Scientist: A tryptophan sits among the strands of this site, on a protein from Photorhabdus luminescens subsp. laumondii TTO1 (genome segment 11/17), possibly a single domain of it.

The target sequence is: MQKIRLWIISNYNYPVIVNNESLVVDIDTDKSIARFTVWDDLSCMLEILDVDTEKYIINERRELASDNEVIEAFKEFHSLLN

The starting antibody Fv is: VH: QVQLQESGPGLVKPSETLSLTCTVSGFSIIYQFWHWVRQAPGKGLEWLGVILYSGFKQYNTPFTSRLTISVDTSKNQFSLKLSSVTAADTAVYYCAREELKYLDHWGQGTLVTVSS VL: EIVLTQSPDFQSVTPKEKVTITCRASQSIYKRLHWYQQKPDQSPKLLIKHASTLESGIPSRFSGSGSGTDFTLTINSLEAEDAATYYCQQITVDGSTFGQGTKLEIK

Predicted structure:
């Protein structure tokens, strides 16, 4: 969790909420409502809703094996923001 | 299919601690944000706080010194404790599930009366 | 703290009329505004999520609009069963607030 947090705040300027068991990044734009959630078991939830179409761009749960895999999932999540 | 049920004493004496439990069925408590909301008789809805799993907690500012929200994952429950209660804490207490910034499932509510 | 101010506080309405209720946020919340209906002695029920998305199972006479600070709930052809109190709500990383509520009664 610490490695993931440090990487996100080093590369982006989003609020990151962290506790012992989870990490949450909320990202709201004029076009989307987005949330990236990671649990201490490295499961993740990737959620981006397009507010104009009212459809999910992504709405996926993933079960990952390493901090590096979570970082790659966050990169994918961020690349889908519009 | 997701159901939330509040339980706890309906009567609490002033200065004591109000304690409530929300039992969740049909969904695992560890994957969502869980809220407490209350409503004093004849009044509007008042947000109390939120918990994610057992670690992340956030409380409405007026309650930060008196409010504790906790989770028991083995029972699929989350709980509310409000210390030093007064008559102003008399309300119907609701638990609720958050789905991406909105509350999609609510318990039926339980009235707690604070009286001498 | 983000304050949500509803208008009106109370309205006496006639069936089949169009009813509008407003919610104003003290700062921009984009589309993070949700509407709930609460009938006497019942828990709140979600009507509209993300300003304008109708919740599954809610009649199409309900609609929501707005973005930023000004939001509207509309009931296009009021039915007697729509007599209730309506609340707007926002949730951010800093917490949540509700509007003070708007009570609709049937005349």
């Amino acid at each position: 969790m610490q490695k993931i947090r440090l990487w996100i705040i080093s590369n982006y300027n989003y609020p990151v909420i962290v506790n012992n068991e989870s990490l949450v990044v909320d990202i709201d734009t004029d076009k989307s409502i987005a949330r990236f959630t990671v649990w201490d078991d490295l499961s993740c939830m990737l959620e981006i809703l397009d507010v104009d179409t009212e459809k999910y761009i992504i709405n996926e749960r993933r079960e990952l094996a390493s901090d590096n895999e979570v970082i790659e999932a966050f990169k994918e999540f961020h690349s889908l923001l519009n | 299919q997701v159901q939330l049920q509040e339980s706890g004493p309906g009567l609490v004496k002033p200065s004591e601690t109000l304690s409530l439990t929300c039992t969740v069925s049909g969904f695992s408590i560890i994957y969502q944000f869980w809220h407490w909301v209350r409503q004093a008789p004849g009044k509007g809805l008042e947000w109390l706080g939120v918990i994610l799993y057992s670690g992340f907690k956030q409380y409405n500012t007026p309650f930060t010194s008196r409010l504790t929200i906790s989770v028991d994952t083995s029972k699929n429950q989350f709980s509310l404790k409000l210390s030093s209660v007064t008559a102003a804490d008399t309300a119907v207490y609701y638990c609720a599930r958050e789905e991406l910034k909105y509350l999609d499932h609510w318990g039926q509510g339980t009235l707690v009366t604070v009286s001498s | 703290e983000i304050v949500l101010t509803q208008s009106p506080d109370f309205q006496s309405v006639t069936p089949k009329e169009k009813v509008t209720i407003t919610c104003r946020a003290s700062q921009s919340i984009y589309k993070r505004l949700h509407w709930y209906q609460q009938k006497p002695d019942q828990s709140p029920k979600l009507l509209i999520k993300h300003a304008s998305t109708l919740e599954s199972g809610i009649p199409s006479r309900f609609s929501g609009s707005g973005s930023g600070t000004d939001f509207t709930l509309t009931i296009n052809s009021l039915e007697a069963e729509d007599a209730a109190t309506y609340y707007c709500q926002q949730i951010t990383v800093d917490g949540s607030t509700f509007g003070q509520g708007t009570k609709l009664e049937i005349k």

How do they meet?

Colleague: Every structure here is a prediction, and every outcome is computed from its interface rather than measured. With each chain numbered sequentially, that tryptophan is target W39, and heavy Y31 lies against it and target R61. Heavy E98 forms a salt bridge with target R35, while heavy K101 and light R32 pair with target D26 and D28, respectively. This design is our first incumbent, the best so far, from which a candidate is made and against which it is judged.

Scientist: What does light H50K/T53N do in CDR-L2?

Colleague: The modelled interface deteriorates sharply. In the incumbent, light H50 rests on target I33 and L49, and light T53 hydrogen-bonds to target E54. The candidate has no reliable placement, so its contacts are unknown. Lysine may suit that hydrophobic patch poorly, but the two changes are not separated.

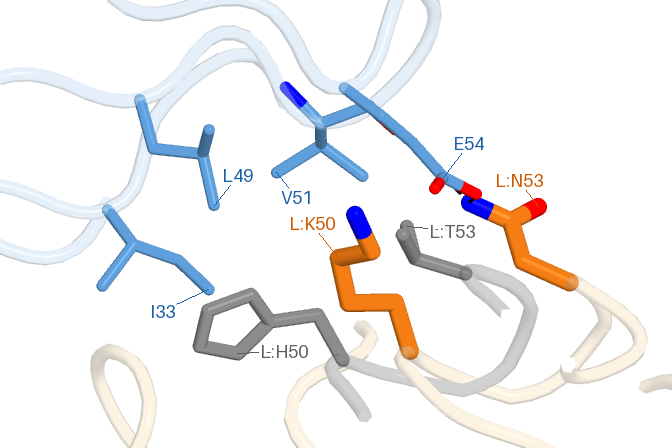
Light H50K/T53N near target I33, L49 and E54, with old side chains gray, new ones orange and target residues blue. In every panel, a dashed line is a polar contact in that particular model; the discussion ignores those that don't recur across predictions.

Scientist: How about heavy Y31F/L100G/K101R?

Colleague: The calculation strongly disfavors it and settles on no trustworthy arrangement. Heavy L100, in CDR-H3, normally nestles among target I33, R35, E47 and Y56. Glycine has no side chain to fill that space, a plausible cost, although the contacts of heavy Y31 and K101 may also be disturbed.

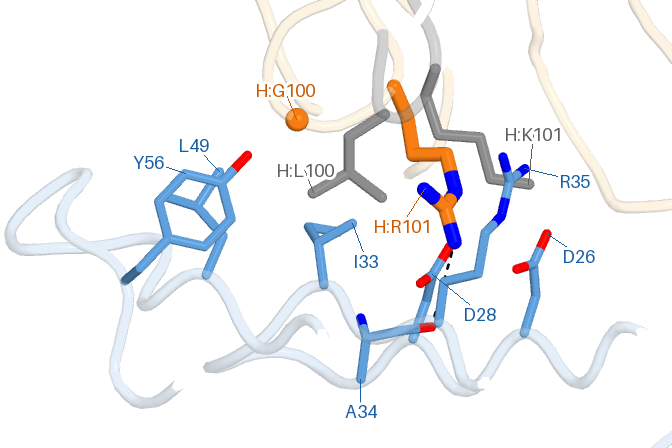
Heavy L100G/K101R near target D26, I33, R35 and Y56.

Scientist: And heavy I30L/F33L/F56V, across CDR-H1 and CDR-H2?

Colleague: There is a large deterioration in the modelled interface. The incumbent's heavy I30 backbone hydrogen-bonds to target W39, heavy F33 covers target V24 and R35, and heavy F56 meets target I17. The new geometry is uncertain, but trading two broad rings for smaller side chains may remove useful packing.

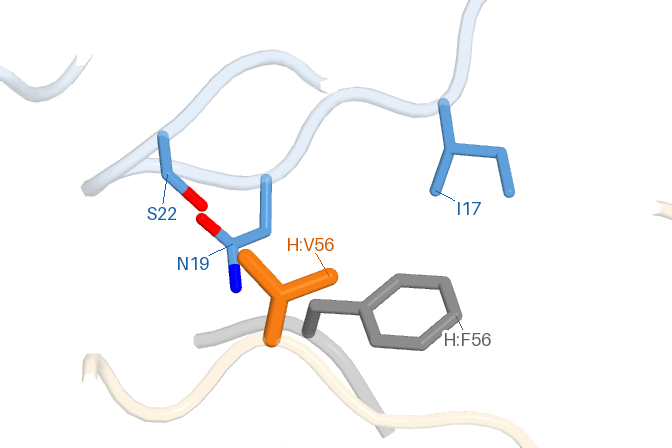
Heavy F56V beside target I17, N19 and S22.

Scientist: What happens with heavy Y31G/F33W/K101R?

Colleague: It is heavily disfavored by the calculation, with no dependable complex to inspect. Glycine removes the ring against target W39 and R61, tryptophan adds bulk over target V24 and R35, and arginine reshapes the charged partner of target D26. Any of these could contribute.

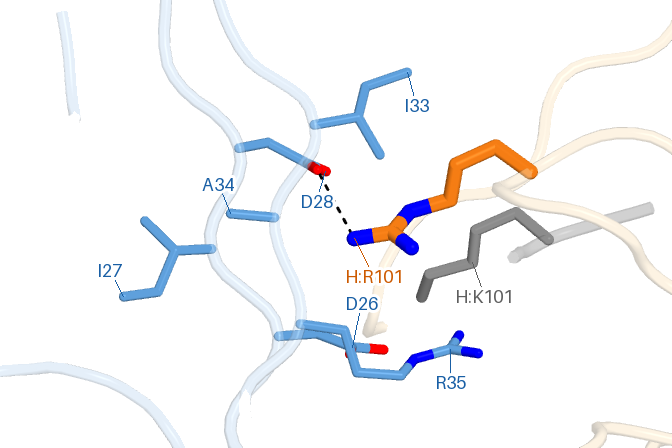
Heavy K101R near target D26, D28 and R35.

Scientist: What about heavy Y53D, in CDR-H2?

Colleague: The modelled interface improves, making this the incumbent. The tyrosine leans on target E21, whereas the aspartate hydrogen-bonds to target W39, and neighboring heavy S54 gains packing against that tryptophan. A carboxylate can accept a hydrogen bond from an indole NH, which may explain the preference.

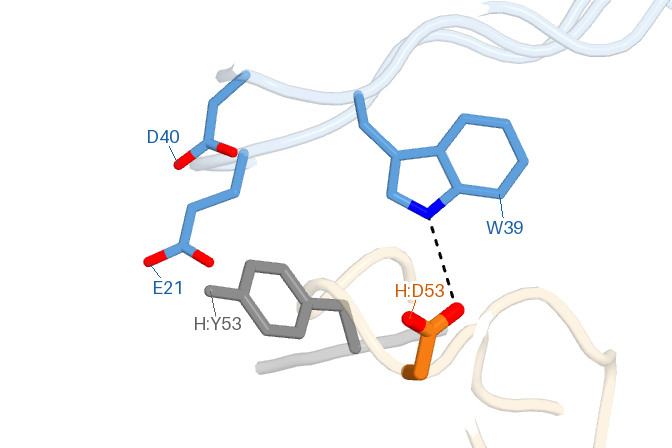
Heavy Y53D with target E21, W39 and D40.

Scientist: From there, how does heavy Y31N fare?

Colleague: The calculation disfavors it. Heavy Y31 lies against both target W39 and R61. Asparagine still touches R61 and hydrogen-bonds to it, but loses W39. I infer that the polar bond does not make up for a ring spanning both residues.

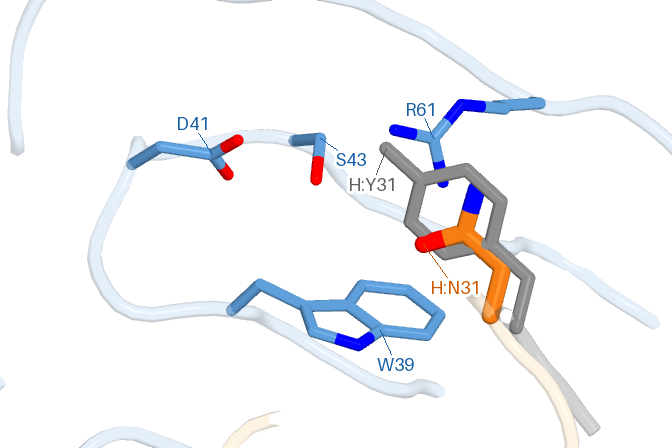
Heavy Y31N beside target W39 and R61.

Scientist: And heavy L52D, in CDR-H2?

Colleague: Here the modelled interface deteriorates greatly. Heavy L52 packs against target W39 in the incumbent, while the candidate cannot be placed with confidence. Aspartate probably sacrifices that hydrophobic contact and puts a charge where shedding water is costly.

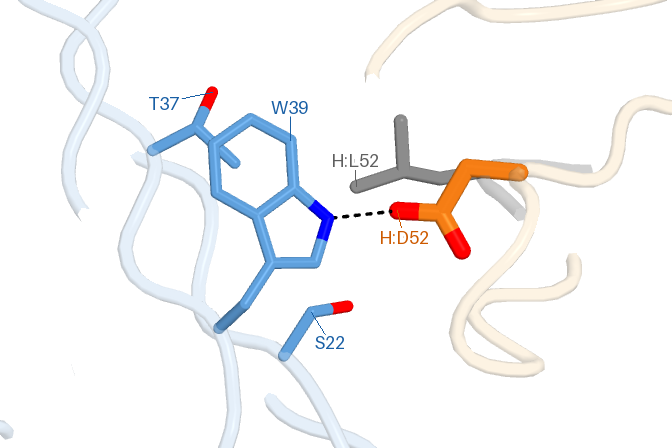
Heavy L52D near target S22, T37 and W39.

Scientist: What does light T53N do alone?

Colleague: The modelled interface is essentially unchanged, so the incumbent keeps threonine. Asparagine stays against target E54 but loses the hydrogen bond, while the heavy G55 backbone gains one to target N20. That tolerance points toward light H50K as the trouble in the earlier pair, though the background differs.

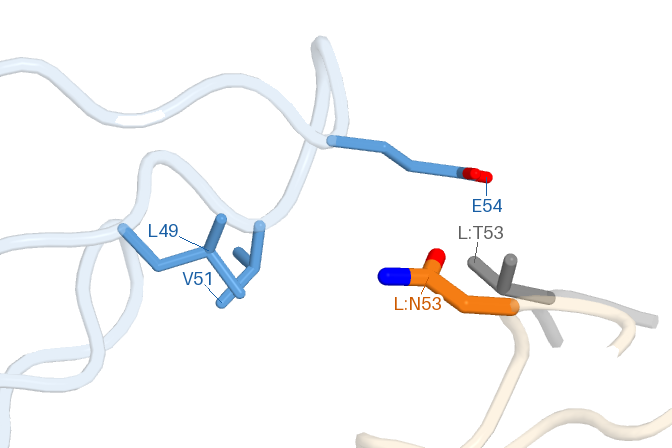
Light T53N beside target L49, V51 and E54.

Scientist: How about heavy D53L with light H50V?

Colleague: That pair is disfavored by the calculation. Heavy L53 only grazes target W39, without the aspartate's hydrogen bond. Light V50 keeps target I33 and exchanges L49 for V51, but loses the bond to target E54. Heavy F56 also comes away from target N19. Either change, or both, could be responsible.

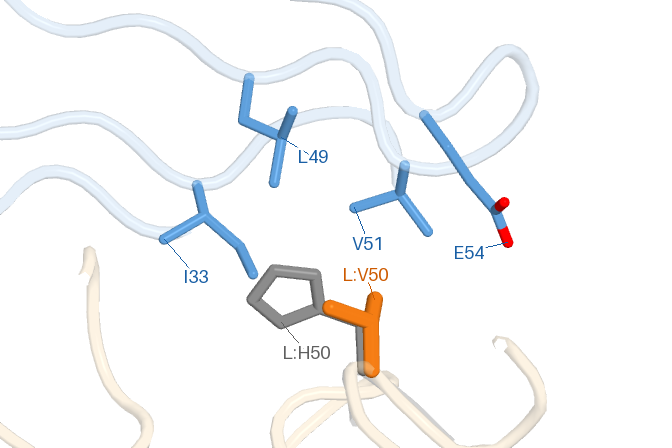
Light H50V among target I33, L49, V51 and E54.

Scientist: What follows from heavy Y31D with light R32L/H50N?

Colleague: The modelled interface deteriorates severely, and no new contacts can be trusted. The changes remove the ring against target W39, the CDR-L1 salt bridge to target D28, and the histidine spanning target I33, L49 and E54. They also make the binder more negative, which may suit this acidic face poorly.

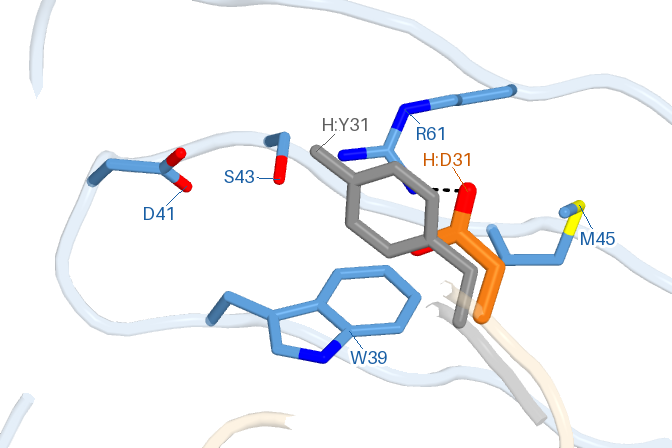
Heavy Y31D near target W39, D41 and R61.

Scientist: And heavy L52M/D53Y/S54T?

Colleague: The calculation disfavors it by a wide margin. All three incumbent residues touch target W39, the aspartate by a hydrogen bond and its neighbors by packing. Replacing them together probably spoils the loop's fit around the indole, though the candidate's position is too uncertain to show how.

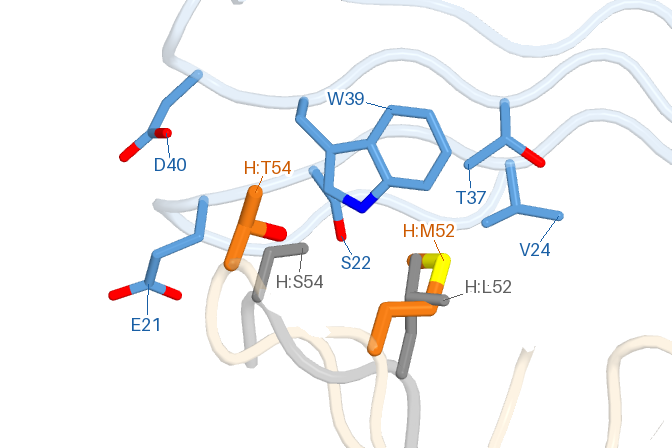
Heavy L52M/S54T near target S22, T37 and W39.

Scientist: What about heavy E98L, in CDR-H3?

Colleague: This single change makes the modelled interface deteriorate steeply. Heavy E98 pairs with target R35, and leucine cannot form that salt bridge. No convincing complex emerges, which suggests that the arginine, flanked by heavy F33 and L100, needs a countercharge.

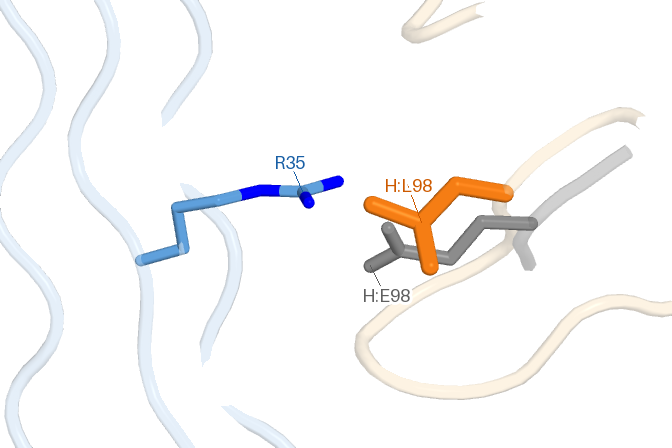
Heavy E98L beside target R35.

Scientist: How does heavy Y31F/K101V fare?

Colleague: It is favored by the calculation and becomes the incumbent. Phenylalanine preserves the packing against target W39 and R61, so the hydroxyl appears dispensable. Heavy K101 bridges to target D26 but also sits near the like charge of target R35; valine gives up both and just brushes target I33. Heavy S54 gains a hydrogen bond to target S22. Relief of repulsion may help, but neither change is isolated.

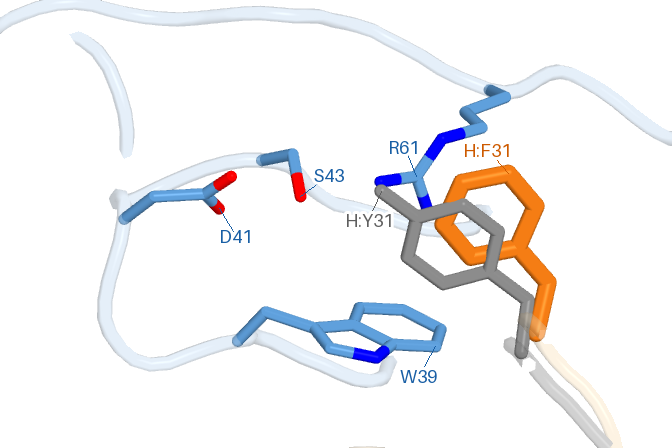
Heavy Y31F beside target W39 and R61.

Scientist: What does heavy L52M/K57T do?

Colleague: The modelled interface deteriorates. Methionine retains the leucine's contact with target W39 and adds T37, but heavy S54 loses its packing on W39. Heavy T57 scarcely reaches target N19, where heavy K57 makes a backbone hydrogen bond. The longer methionine might displace the loop, though the pair leaves that open.

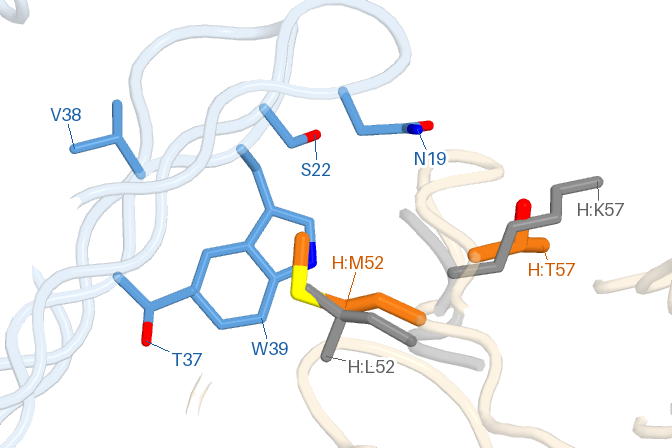
Heavy L52M/K57T near target N19, T37 and W39.

Scientist: And heavy K57T with light T92S/D94L, in CDR-L3?

Colleague: The modelled interface improves, and all three changes are carried forward. Heavy T57 keeps the backbone bond to target N19 this time, so threonine itself need not break it. Light S92, like the threonine it replaces, hardly meets target D26. Light L94 packs against target I17, which the aspartate only skims. That hydrophobic match is a plausible source of the gain, but the credit belongs to the set.

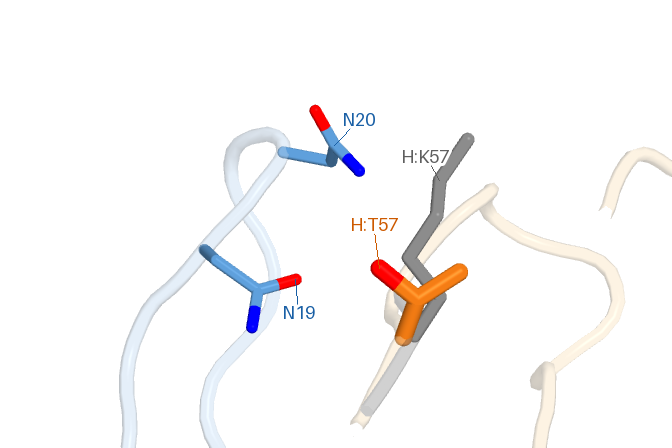
Heavy K57T beside target N19 and N20.

Scientist: Which design comes out best overall?

Colleague: This incumbent, carrying heavy Y31F/Y53D/K57T/K101V and light T92S/D94L. The calculation strongly favors it over the start and predicts its interface with confidence.

Its sequence is: VH: QVQLQESGPGLVKPSETLSLTCTVSGFSIIFQFWHWVRQAPGKGLEWLGVILDSGFTQYNTPFTSRLTISVDTSKNQFSLKLSSVTAADTAVYYCAREELVYLDHWGQGTLVTVSS VL: EIVLTQSPDFQSVTPKEKVTITCRASQSIYKRLHWYQQKPDQSPKLLIKHASTLESGIPSRFSGSGSGTDFTLTINSLEAEDAATYYCQQISVLGSTFGQGTKLEIK

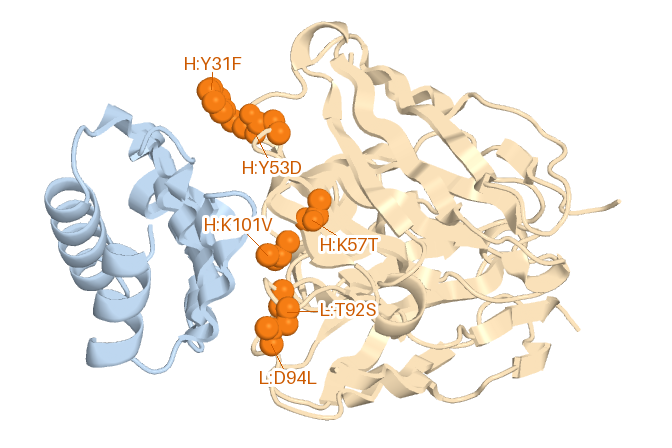
The whole final complex, with the target pale blue, the binder pale orange and side chains that differ from the start as orange spheres.

Scientist: So what does this target want from a binder?

Colleague: Around target W39, the predictions favor an aromatic ring at heavy 31, leucine at heavy 52 and a hydrogen-bonding aspartate at heavy 53. At target R35 they favor an acidic partner, heavy E98. Single changes support each of those preferences.

The remaining evidence comes from grouped changes and modelled contacts. It favors phenylalanines at heavy 33 and 56 over target V24, hydrophobic heavy L100 and V101 against target I33, and light V93 and L94 against target I17. Light R32 supplies positive charge to target D26 and D28, while light H50 combines packing with a hydrogen bond to target E54. Light 53 tolerates threonine or asparagine, and heavy 57 can bond through its backbone as either lysine or threonine.

The predictions argue against shrinking the aromatic side chains, putting an acid at heavy 52, rebuilding the loop around target W39 all at once, or leaving target R35 without its countercharge.